Antibody Fv designs against a Fromanvirus minor tail protein

The starting design was an antibody Fv modelled against a minor tail protein from Fromanvirus, or possibly one domain of it. Its heavy-chain loops sat on a target helix, while CDR-L1 reached across to a neighboring strand.

Target: MEEYDFALRYEGRMEPEGPWIEVLVPATSLEEAQAGYDLSLPTMEGNENLRNLEVVYTPKIKWSVWPQ

Starting design: VH: EVQLLESGGGLEQPGGSLRLSCVVSGFTISDYHMNWVRQAPGKGLEWVAIIPKYTNSEYHADSVKGRFTISRDDSKNTLFLQMNNLRAEDTAVYYCTTGGFGTGDYVYNFWGQGTLVTVSS VL: DIVMTQSPLSLPVSPGEPASISCRSTQSLLHLFEEYLDWYLQKPGQSPQLLIYLASKRYSGVPDRFSGSGSGTYFTLKISRVEAEDFGVYYCVQIGQLPFTFGQGTKLEIK

In silico complex, binder last:
Amino acid sequence: MEEYDFALRYEGRMEPEGPWIEVLVPATSLEEAQAGYDLSLPTMEGNENLRNLEVVYTPKIKWSVWPQ
Amino acid sequence: EVQLLESGGGLEQPGGSLRLSCVVSGFTISDYHMNWVRQAPGKGLEWVAIIPKYTNSEYHADSVKGRFTISRDDSKNTLFLQMNNLRAEDTAVYYCTTGGFGTGDYVYNFWGQGTLVTVSS
Amino acid sequence: DIVMTQSPLSLPVSPGEPASISCRSTQSLLHLFEEYLDWYLQKPGQSPQLLIYLASKRYSGVPDRFSGSGSGTYFTLKISRVEAEDFGVYYCVQIGQLPFTFGQGTKLEIK
Repeated sequence: MEEYDFALRYEGRMEPEGPWIEVLVPATSLEEAQAGYDLSLPTMEGNENLRNLEVVYTPKIKWSVWPQ
Repeated sequence: EVQLLESGGGLEQPGGSLRLSCVVSGFTISDYHMNWVRQAPGKGLEWVAIIPKYTNSEYHADSVKGRFTISRDDSKNTLFLQMNNLRAEDTAVYYCTTGGFGTGDYVYNFWGQGTLVTVSS
Repeated sequence: DIVMTQSPLSLPVSPGEPASISCRSTQSLLHLFEEYLDWYLQKPGQSPQLLIYLASKRYSGVPDRFSGSGSGTYFTLKISRVEAEDFGVYYCVQIGQLPFTFGQGTKLEIK
């Protein structure tokens, strides 16, 4: 039973001195998110326009029927 | 100067095992993504496994997961592929490569010459 | 898994003529503000060699007659003037997520 949704999160900017934009890359599992982290981390090193790479998670959304 | 020398290929029966080696000179393998990529005779390329640089993480293609294990011995600068429970569809030339796979470091895109694995009954 | 589809699968050309090969992915290859699409050439009897990385950047030593373009899900490799050493099988590969996946290959052959 999966209680969470996972994603890879990072921040990027289009140019030095520009605003940082948060980017969320959904993953289908923790394993997929961790693989993305391992592959992306070396690419991020030395690129000053990318930062804050993390595996992130949230409780799964639960929908309820609206009372009529 | 840079060499990736694969060995350990050969003829096996289904269910058998082989261990492939890739001896590297000219660079330190833990500083690069290290991959196995295979090519069945007359067919295209298929990624098999990776150890991402600066990690001890091992990732495998679904077609080989549970049967093949990528590993490395940093003291010998050698990459391995342990191949268990071989199947006919594993017949291929196996390449050791730094490739640019999963990274922006394309200065060091090197491939070995490959080693042939044949699985037949 | 991201499926990579190349077209055409066979491309007969005469030396000196241009060539164009396309590659489509089932998902965007944009990651970390780059297009994670590489092009390889495999000459007969040889290991694959990298030509173009990150969709449009030429690898060291690759002649400028090779160029790559595209974004998202559609990418093109062009050879402005085919030379004798250019014949072989061309592969695109996405390297943005596991499993890394190759196109089926395009055989560039003498017409």

H: and L: mark the antibody's heavy and light chains, and residues without a prefix belong to the target. Numbering runs sequentially along each chain. All structures and binding changes came from a model's predictions for each variant, and none was measured.

On the helix, CDR-H2 surrounded D38, with hydrogen bonds from H:S57 and H:Y59. L39 lay against H:H33, H:P52, L:L98 and L:F100. In CDR-L1, L:H31 hydrogen-bonded to S40, L:L32 nestled among Y10, S40, T43, M44 and L50, and L:F33 covered G12, R13 and M14. Each design was compared with the best sequence up to that point, called the parent sequence.

Design 1 combined H:I50→L in CDR-H2 with L:L32→E in CDR-L1, and predicted binding was reduced. No reliable pose emerged. H:I50 had only grazed L39, whereas L:L32 had filled a largely hydrophobic pocket. The cost of burying a carboxylate there is the likelier explanation, although the replacements were not separated.

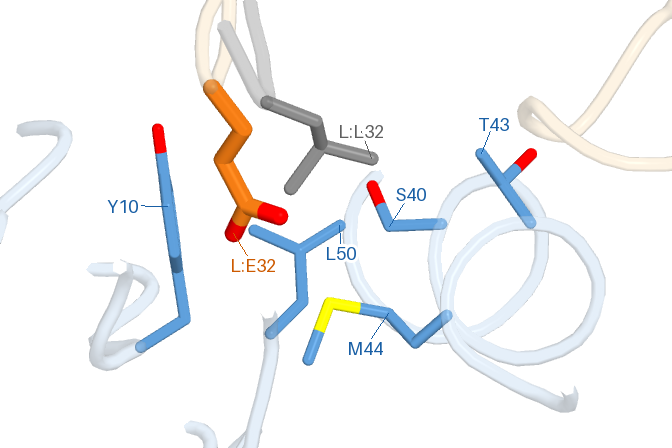
L:L32→E laid onto the parent's pose near Y10, S40, T43, M44 and L50, with the old side chain gray, the new one orange and target residues blue. Here and below, any dashes link polar atoms that lie close in one sampled model; the discussion ignores those that don't recur across predictions.

Design 2 made the single replacement L:Q97→R in CDR-L3, which improved predicted binding. The glutamine had no lasting contact with the target. Arginine, longer and positively charged, formed a salt bridge with E32 on the helix and a hydrogen bond to the backbone of P26, which probably explains the gain. This became the parent sequence.

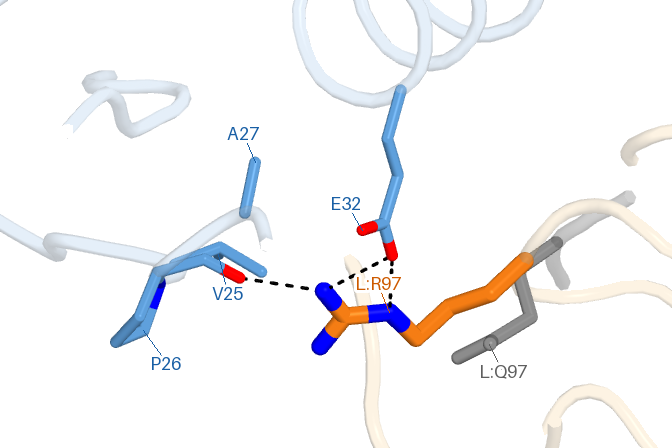
L:Q97→R with V25, P26, A27 and E32.

Design 3 brought together H:Y32→F, H:S57→R, H:G102→V and L:E34→K, and was favored by the calculation. In CDR-H2, H:R57 exchanged the serine's hydrogen bond to D38 for a salt bridge and also lay against Q34. The backbone of H:V102 in CDR-H3 hydrogen-bonded to T43, and H:H33 gained a bond to the L39 backbone. H:F32 stayed off the target, and L:K34 only brushed N47. Both charge changes plausibly suited this acidic target, but no replacement could be credited alone. All four were carried forward.

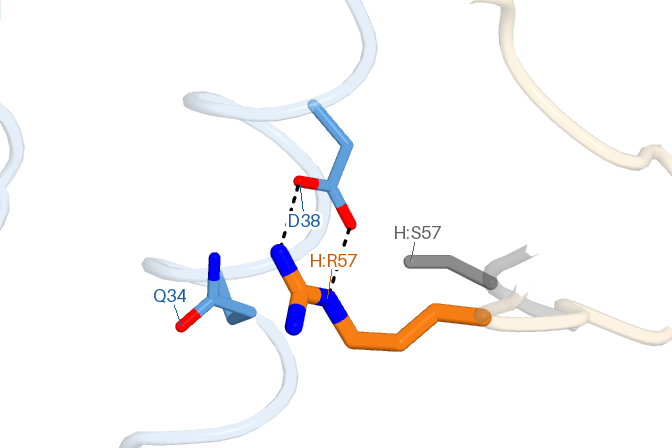
H:S57→R with Q34 and D38.

Design 4 carried H:Y54→R, H:R57→Y, L:H31→M and L:G96→W. Predicted binding was much weaker, and the model could not place the antibody with confidence. The replacements removed side chains that had bonded to E45, D38 and S40, and put a bulky ring where a CDR-L3 glycine had skimmed L39. Lost polar contacts, crowding or both may have been responsible.

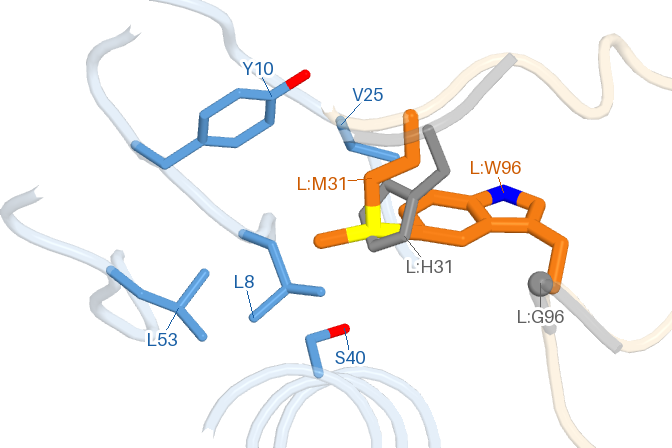
L:H31→M and L:G96→W with L8, Y10, V25, S40 and L53.

In design 5, H:G104→H, L:F33→D, L:Y36→T and L:R97→M were together predicted to be highly damaging. The complex had no dependable pose. Aspartate could hardly have matched the phenylalanine's broad cover of G12, R13 and M14. The other three residues had touched the target only lightly in this parent, though methionine also gave up the charge introduced in design 2.

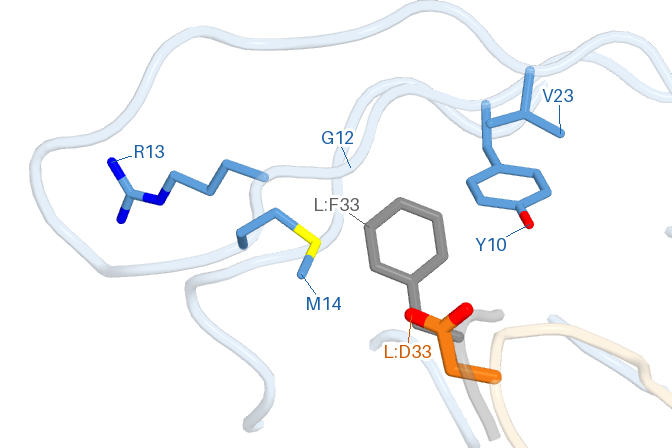
L:F33→D with Y10, G12, R13, M14 and V23.

Design 6 changed only H:Y59→E in CDR-H2, and predicted binding fell sharply. The tyrosine had rested on A35 and D38, hydrogen-bonding to the backbone of the first and to the second as well. With glutamate, no convincing pose remained. Losing the ring and hydroxyl while placing a negative charge beside D38 probably accounts for this.

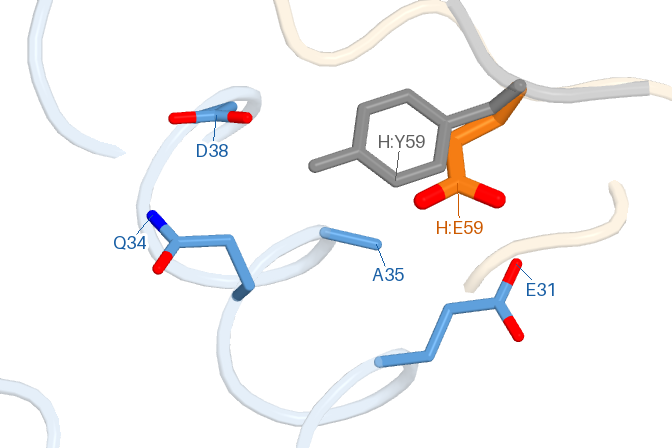
H:Y59→E laid onto the parent's pose near E31, Q34, A35 and D38.

Design 7 paired H:I29→V in CDR-H1 with L:Y36→F in CDR-L1, and predicted binding was stronger. Position H:29 stayed clear of the target, and either ring at L:36 just reached T43. Nearby, L:F33 gained contact with Y10, but the contacts offer no clear explanation. Both replacements entered the parent sequence.

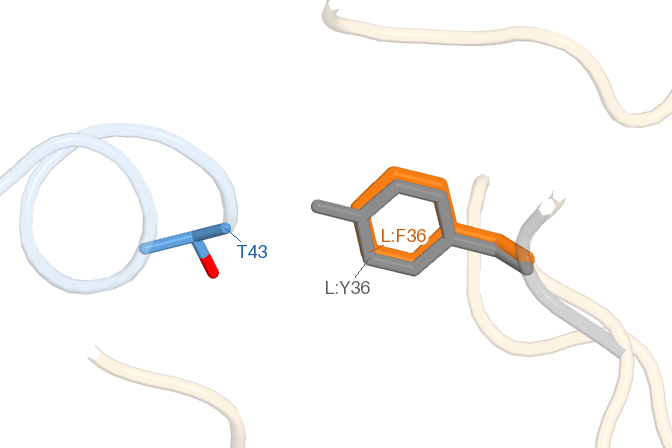
L:Y36→F with T43.

Design 8, with H:V102→H, L:L32→I, L:G96→Y and L:L98→Y, was strongly disfavored by the calculation. Its pose was uncertain. Two large CDR-L3 rings may have crowded L39, which L:L98 had contacted, and the β-branched isoleucine may have fitted the pocket by Y10 and M44 less well than leucine. H:V102 had bonded to T43 through its backbone, so the histidine's effect was hard to judge.

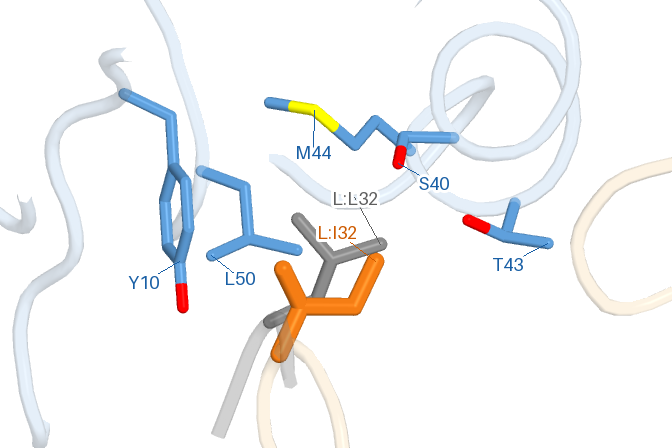
L:L32→I with Y10, S40, T43, M44 and L50.

Design 9 introduced H:R57→T, H:V102→P, L:F33→G and L:K34→L, which were predicted to weaken binding greatly. No trustworthy complex was obtained. Threonine could not keep the D38 salt bridge, and proline lacks a backbone NH that might bond to T43. Glycine removed a ring that in this parent spanned Y10, G12, R13, M14, I21 and V23. Any of these could have mattered.

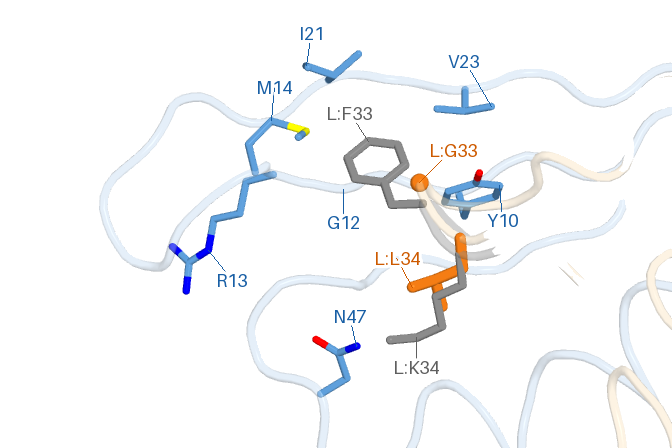
L:F33→G and L:K34→L laid onto the parent's pose near Y10, G12, R13, M14, I21, V23 and N47.

Design 10 combined the reversion H:R57→S with L:H31→F, and predicted binding was greatly reduced. Serine still hydrogen-bonded to D38, but the salt bridge and the Q34 contact were gone. L:F31 lay against Y10, V25 and S40 without the histidine's hydrogen bond to S40. The added nonpolar contact apparently did not make up for the lost polar interactions.

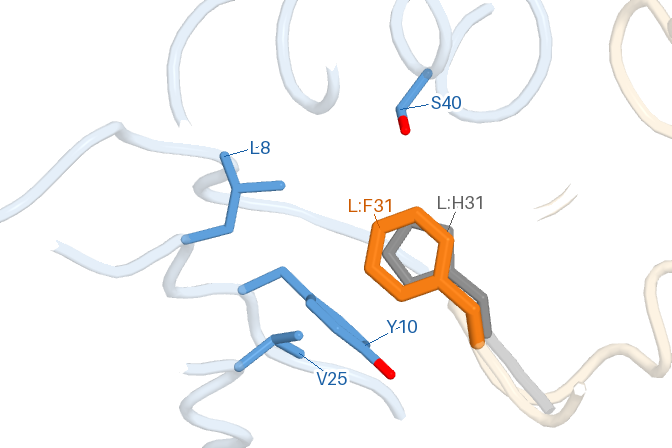
L:H31→F with L8, Y10, V25 and S40.

For design 11, H:V102→P, H:G104→S, L:L32→F and L:F36→R gave far weaker predicted binding. CDR-H3 lost its hydrogen bonds to P42, T43 and E45. L:F32 reached further, to L8 and L53, but left T43, and its neighbor L:H31 no longer bonded to S40. L:R36 found no more than a light touch on T43. The pattern suggests that both loops had shifted away from their hydrogen-bond partners.

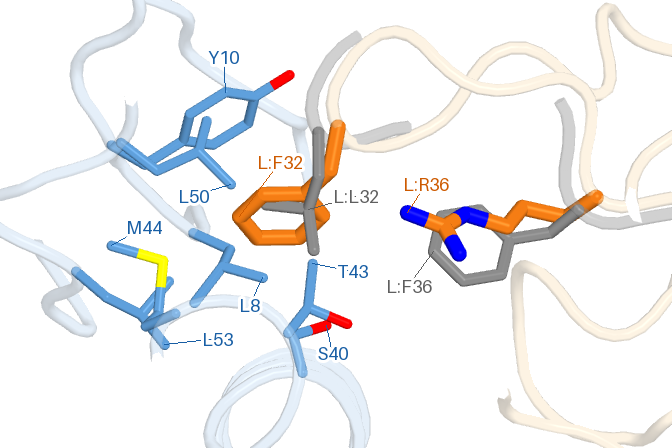
L:L32→F and L:F36→R with L8, Y10, S40, T43, M44, L50 and L53.

Design 12 made the replacements H:P52→F, H:T103→S, L:L98→E and L:F100→I, and the calculation heavily disfavored it. H:F52 added contact with L39, but L:E98 lay against A35 instead of L39, L:I100 scarcely reached L39, and H:H33 lost its hold on it. H:S103 also lacked the threonine's bond to the P42 backbone. Disruption of the cluster around L39 is a plausible cause.

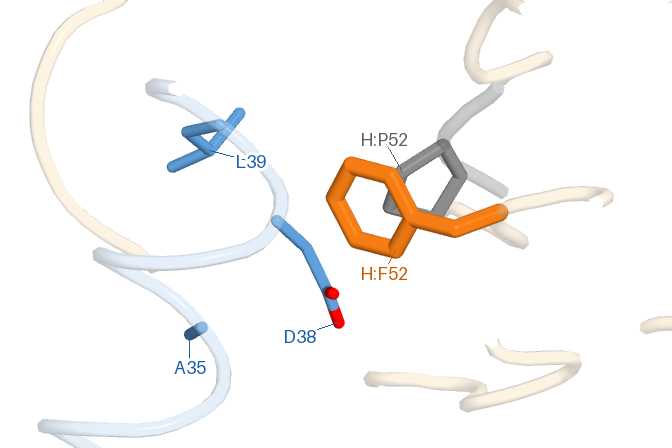
H:P52→F with A35, D38 and L39.

Design 13 contained H:E58→I, H:F101→G, H:Y106→E and L:G96→V, a set predicted to be advantageous. None of the new residues made firm target contact, and the phenylalanine's contact with P42 was lost. However, H:V102 and H:G104 gained backbone-to-backbone hydrogen bonds with T43 and P42, and L:H31 settled against Y10. The benefit may have been indirect, perhaps through CDR-H3 fitting the end of the helix more closely. This became the parent sequence.

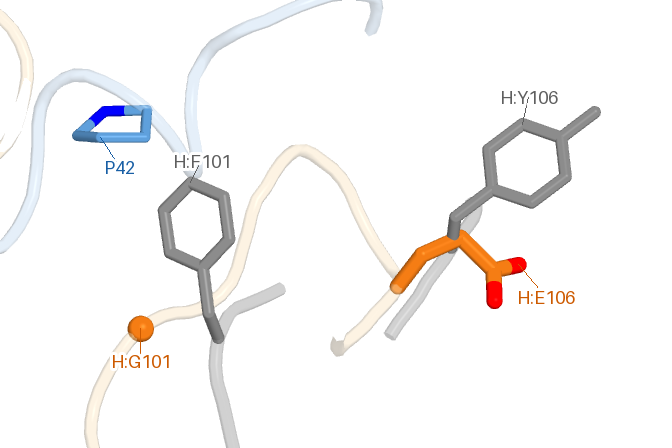
H:F101→G and H:Y106→E with P42.

Design 14 joined L:L32→F with L:R97→H, and predicted binding dropped steeply. Phenylalanine kept the leucine's contacts and added L53, while histidine lost the E32 salt bridge. H:V102 and H:G104 each lost a hydrogen bond to the helix. The missing salt bridge fits the lesson of design 2, but the larger ring, also present in design 11, may have contributed.

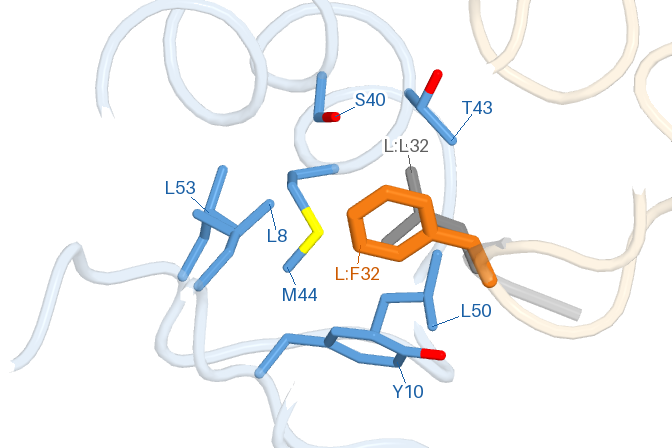
L:L32→F with L8, Y10, S40, T43, M44, L50 and L53.

In design 15, H:Y59→F, H:V102→T, L:L32→K and L:L98→A were predicted to weaken binding severely. The model found no settled pose. Phenylalanine lacked the hydroxyl for bonding to A35 and D38, lysine brought a charge to the pocket by M44 and L50, and alanine offered little surface to L39. These likely costs could not be told apart, nor separated from any effect of threonine near T43.

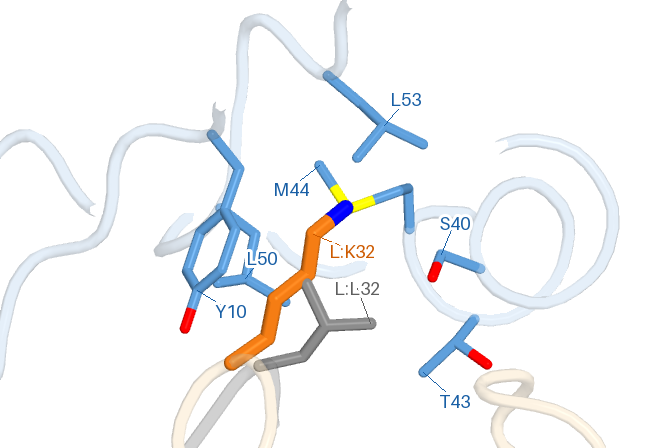
L:L32→K laid onto the parent's pose near Y10, S40, T43, M44, L50 and L53.

Design 16 made the lone replacement H:Y54→G in CDR-H2, and predicted binding was essentially unchanged. The tyrosine had lain against L41, P42 and E45 and hydrogen-bonded to E45. Glycine kept none of this, while H:V102 gained some contact with T43. Despite its extensive contacts, the ring seems to have contributed little overall. The parent sequence retained tyrosine.

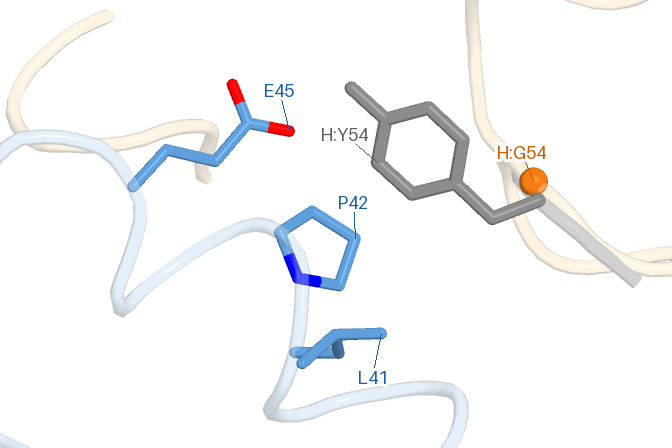
H:Y54→G with L41, P42 and E45.

Design 17 combined H:H33→W, H:R57→T, H:V102→P and H:G104→S, and predicted binding was markedly weaker. In CDR-H1, tryptophan spread over D38, L39 and P42 but lost the bond to the L39 backbone. H:T57 only grazed D38. H:P102 and H:S104 stayed near the helix without their predecessors' backbone hydrogen bonds. As in design 10, new nonpolar contact seemed a poor exchange for specific polar interactions.

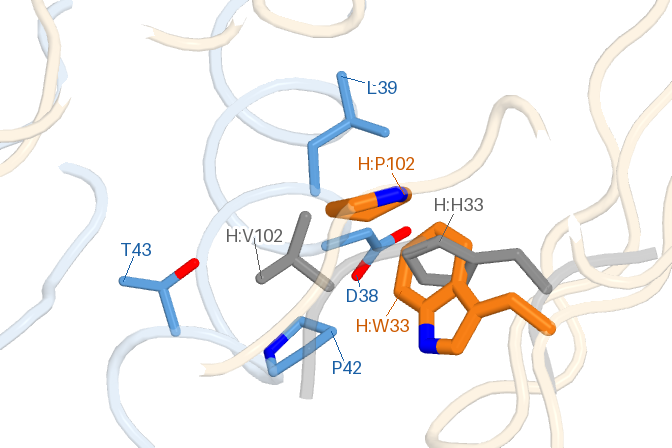
H:H33→W and H:V102→P with D38, L39, P42 and T43.

Design 13 was the best overall, with a confidently modelled interface and far stronger predicted binding than the start. Its heavy chain carried H:I29→V, H:Y32→F, H:S57→R, H:E58→I, H:F101→G, H:G102→V and H:Y106→E. Its light chain carried L:E34→K, L:Y36→F, L:G96→V and L:Q97→R.

Final design: VH: EVQLLESGGGLEQPGGSLRLSCVVSGFTVSDFHMNWVRQAPGKGLEWVAIIPKYTNRIYHADSVKGRFTISRDDSKNTLFLQMNNLRAEDTAVYYCTTGGGVTGDEVYNFWGQGTLVTVSS VL: DIVMTQSPLSLPVSPGEPASISCRSTQSLLHLFKEFLDWYLQKPGQSPQLLIYLASKRYSGVPDRFSGSGSGTYFTLKISRVEAEDFGVYYCVQIVRLPFTFGQGTKLEIK

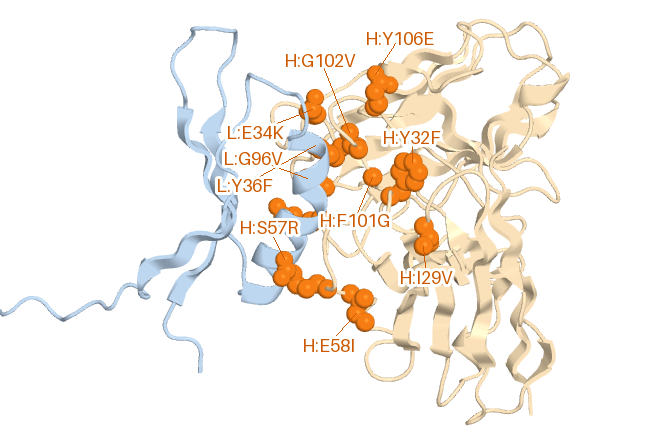
The whole final complex, with the target pale blue, the antibody pale orange and side chains that differ from the start as orange spheres.

The predictions favored a binder that met the helix's acidic residues with positive charges and hydrogen-bond donors: arginine at L:97 for E32, and arginine at H:57 and tyrosine at H:59 for D38. Single replacements supported L:R97 and H:Y59, and showed H:Y54 to be dispensable. The other preferences were inferred from combined changes.

Around L39, the favored designs kept hydrophobic L:L98 and L:F100 together with the hydrogen-bonding H:H33. On the strand side they kept histidine at L:31 for S40, leucine at L:32 for the pocket lined by Y10, M44 and L50, and an aromatic ring at L:33. In CDR-H3, H:V102 and H:G104 supplied backbone bonds to T43 and P42. The predictions argued against an acid at H:59, charges in the hydrophobic patches, large rings at L:96, proline at H:102, and bulkier side chains that added contact at the expense of a hydrogen bond or salt bridge.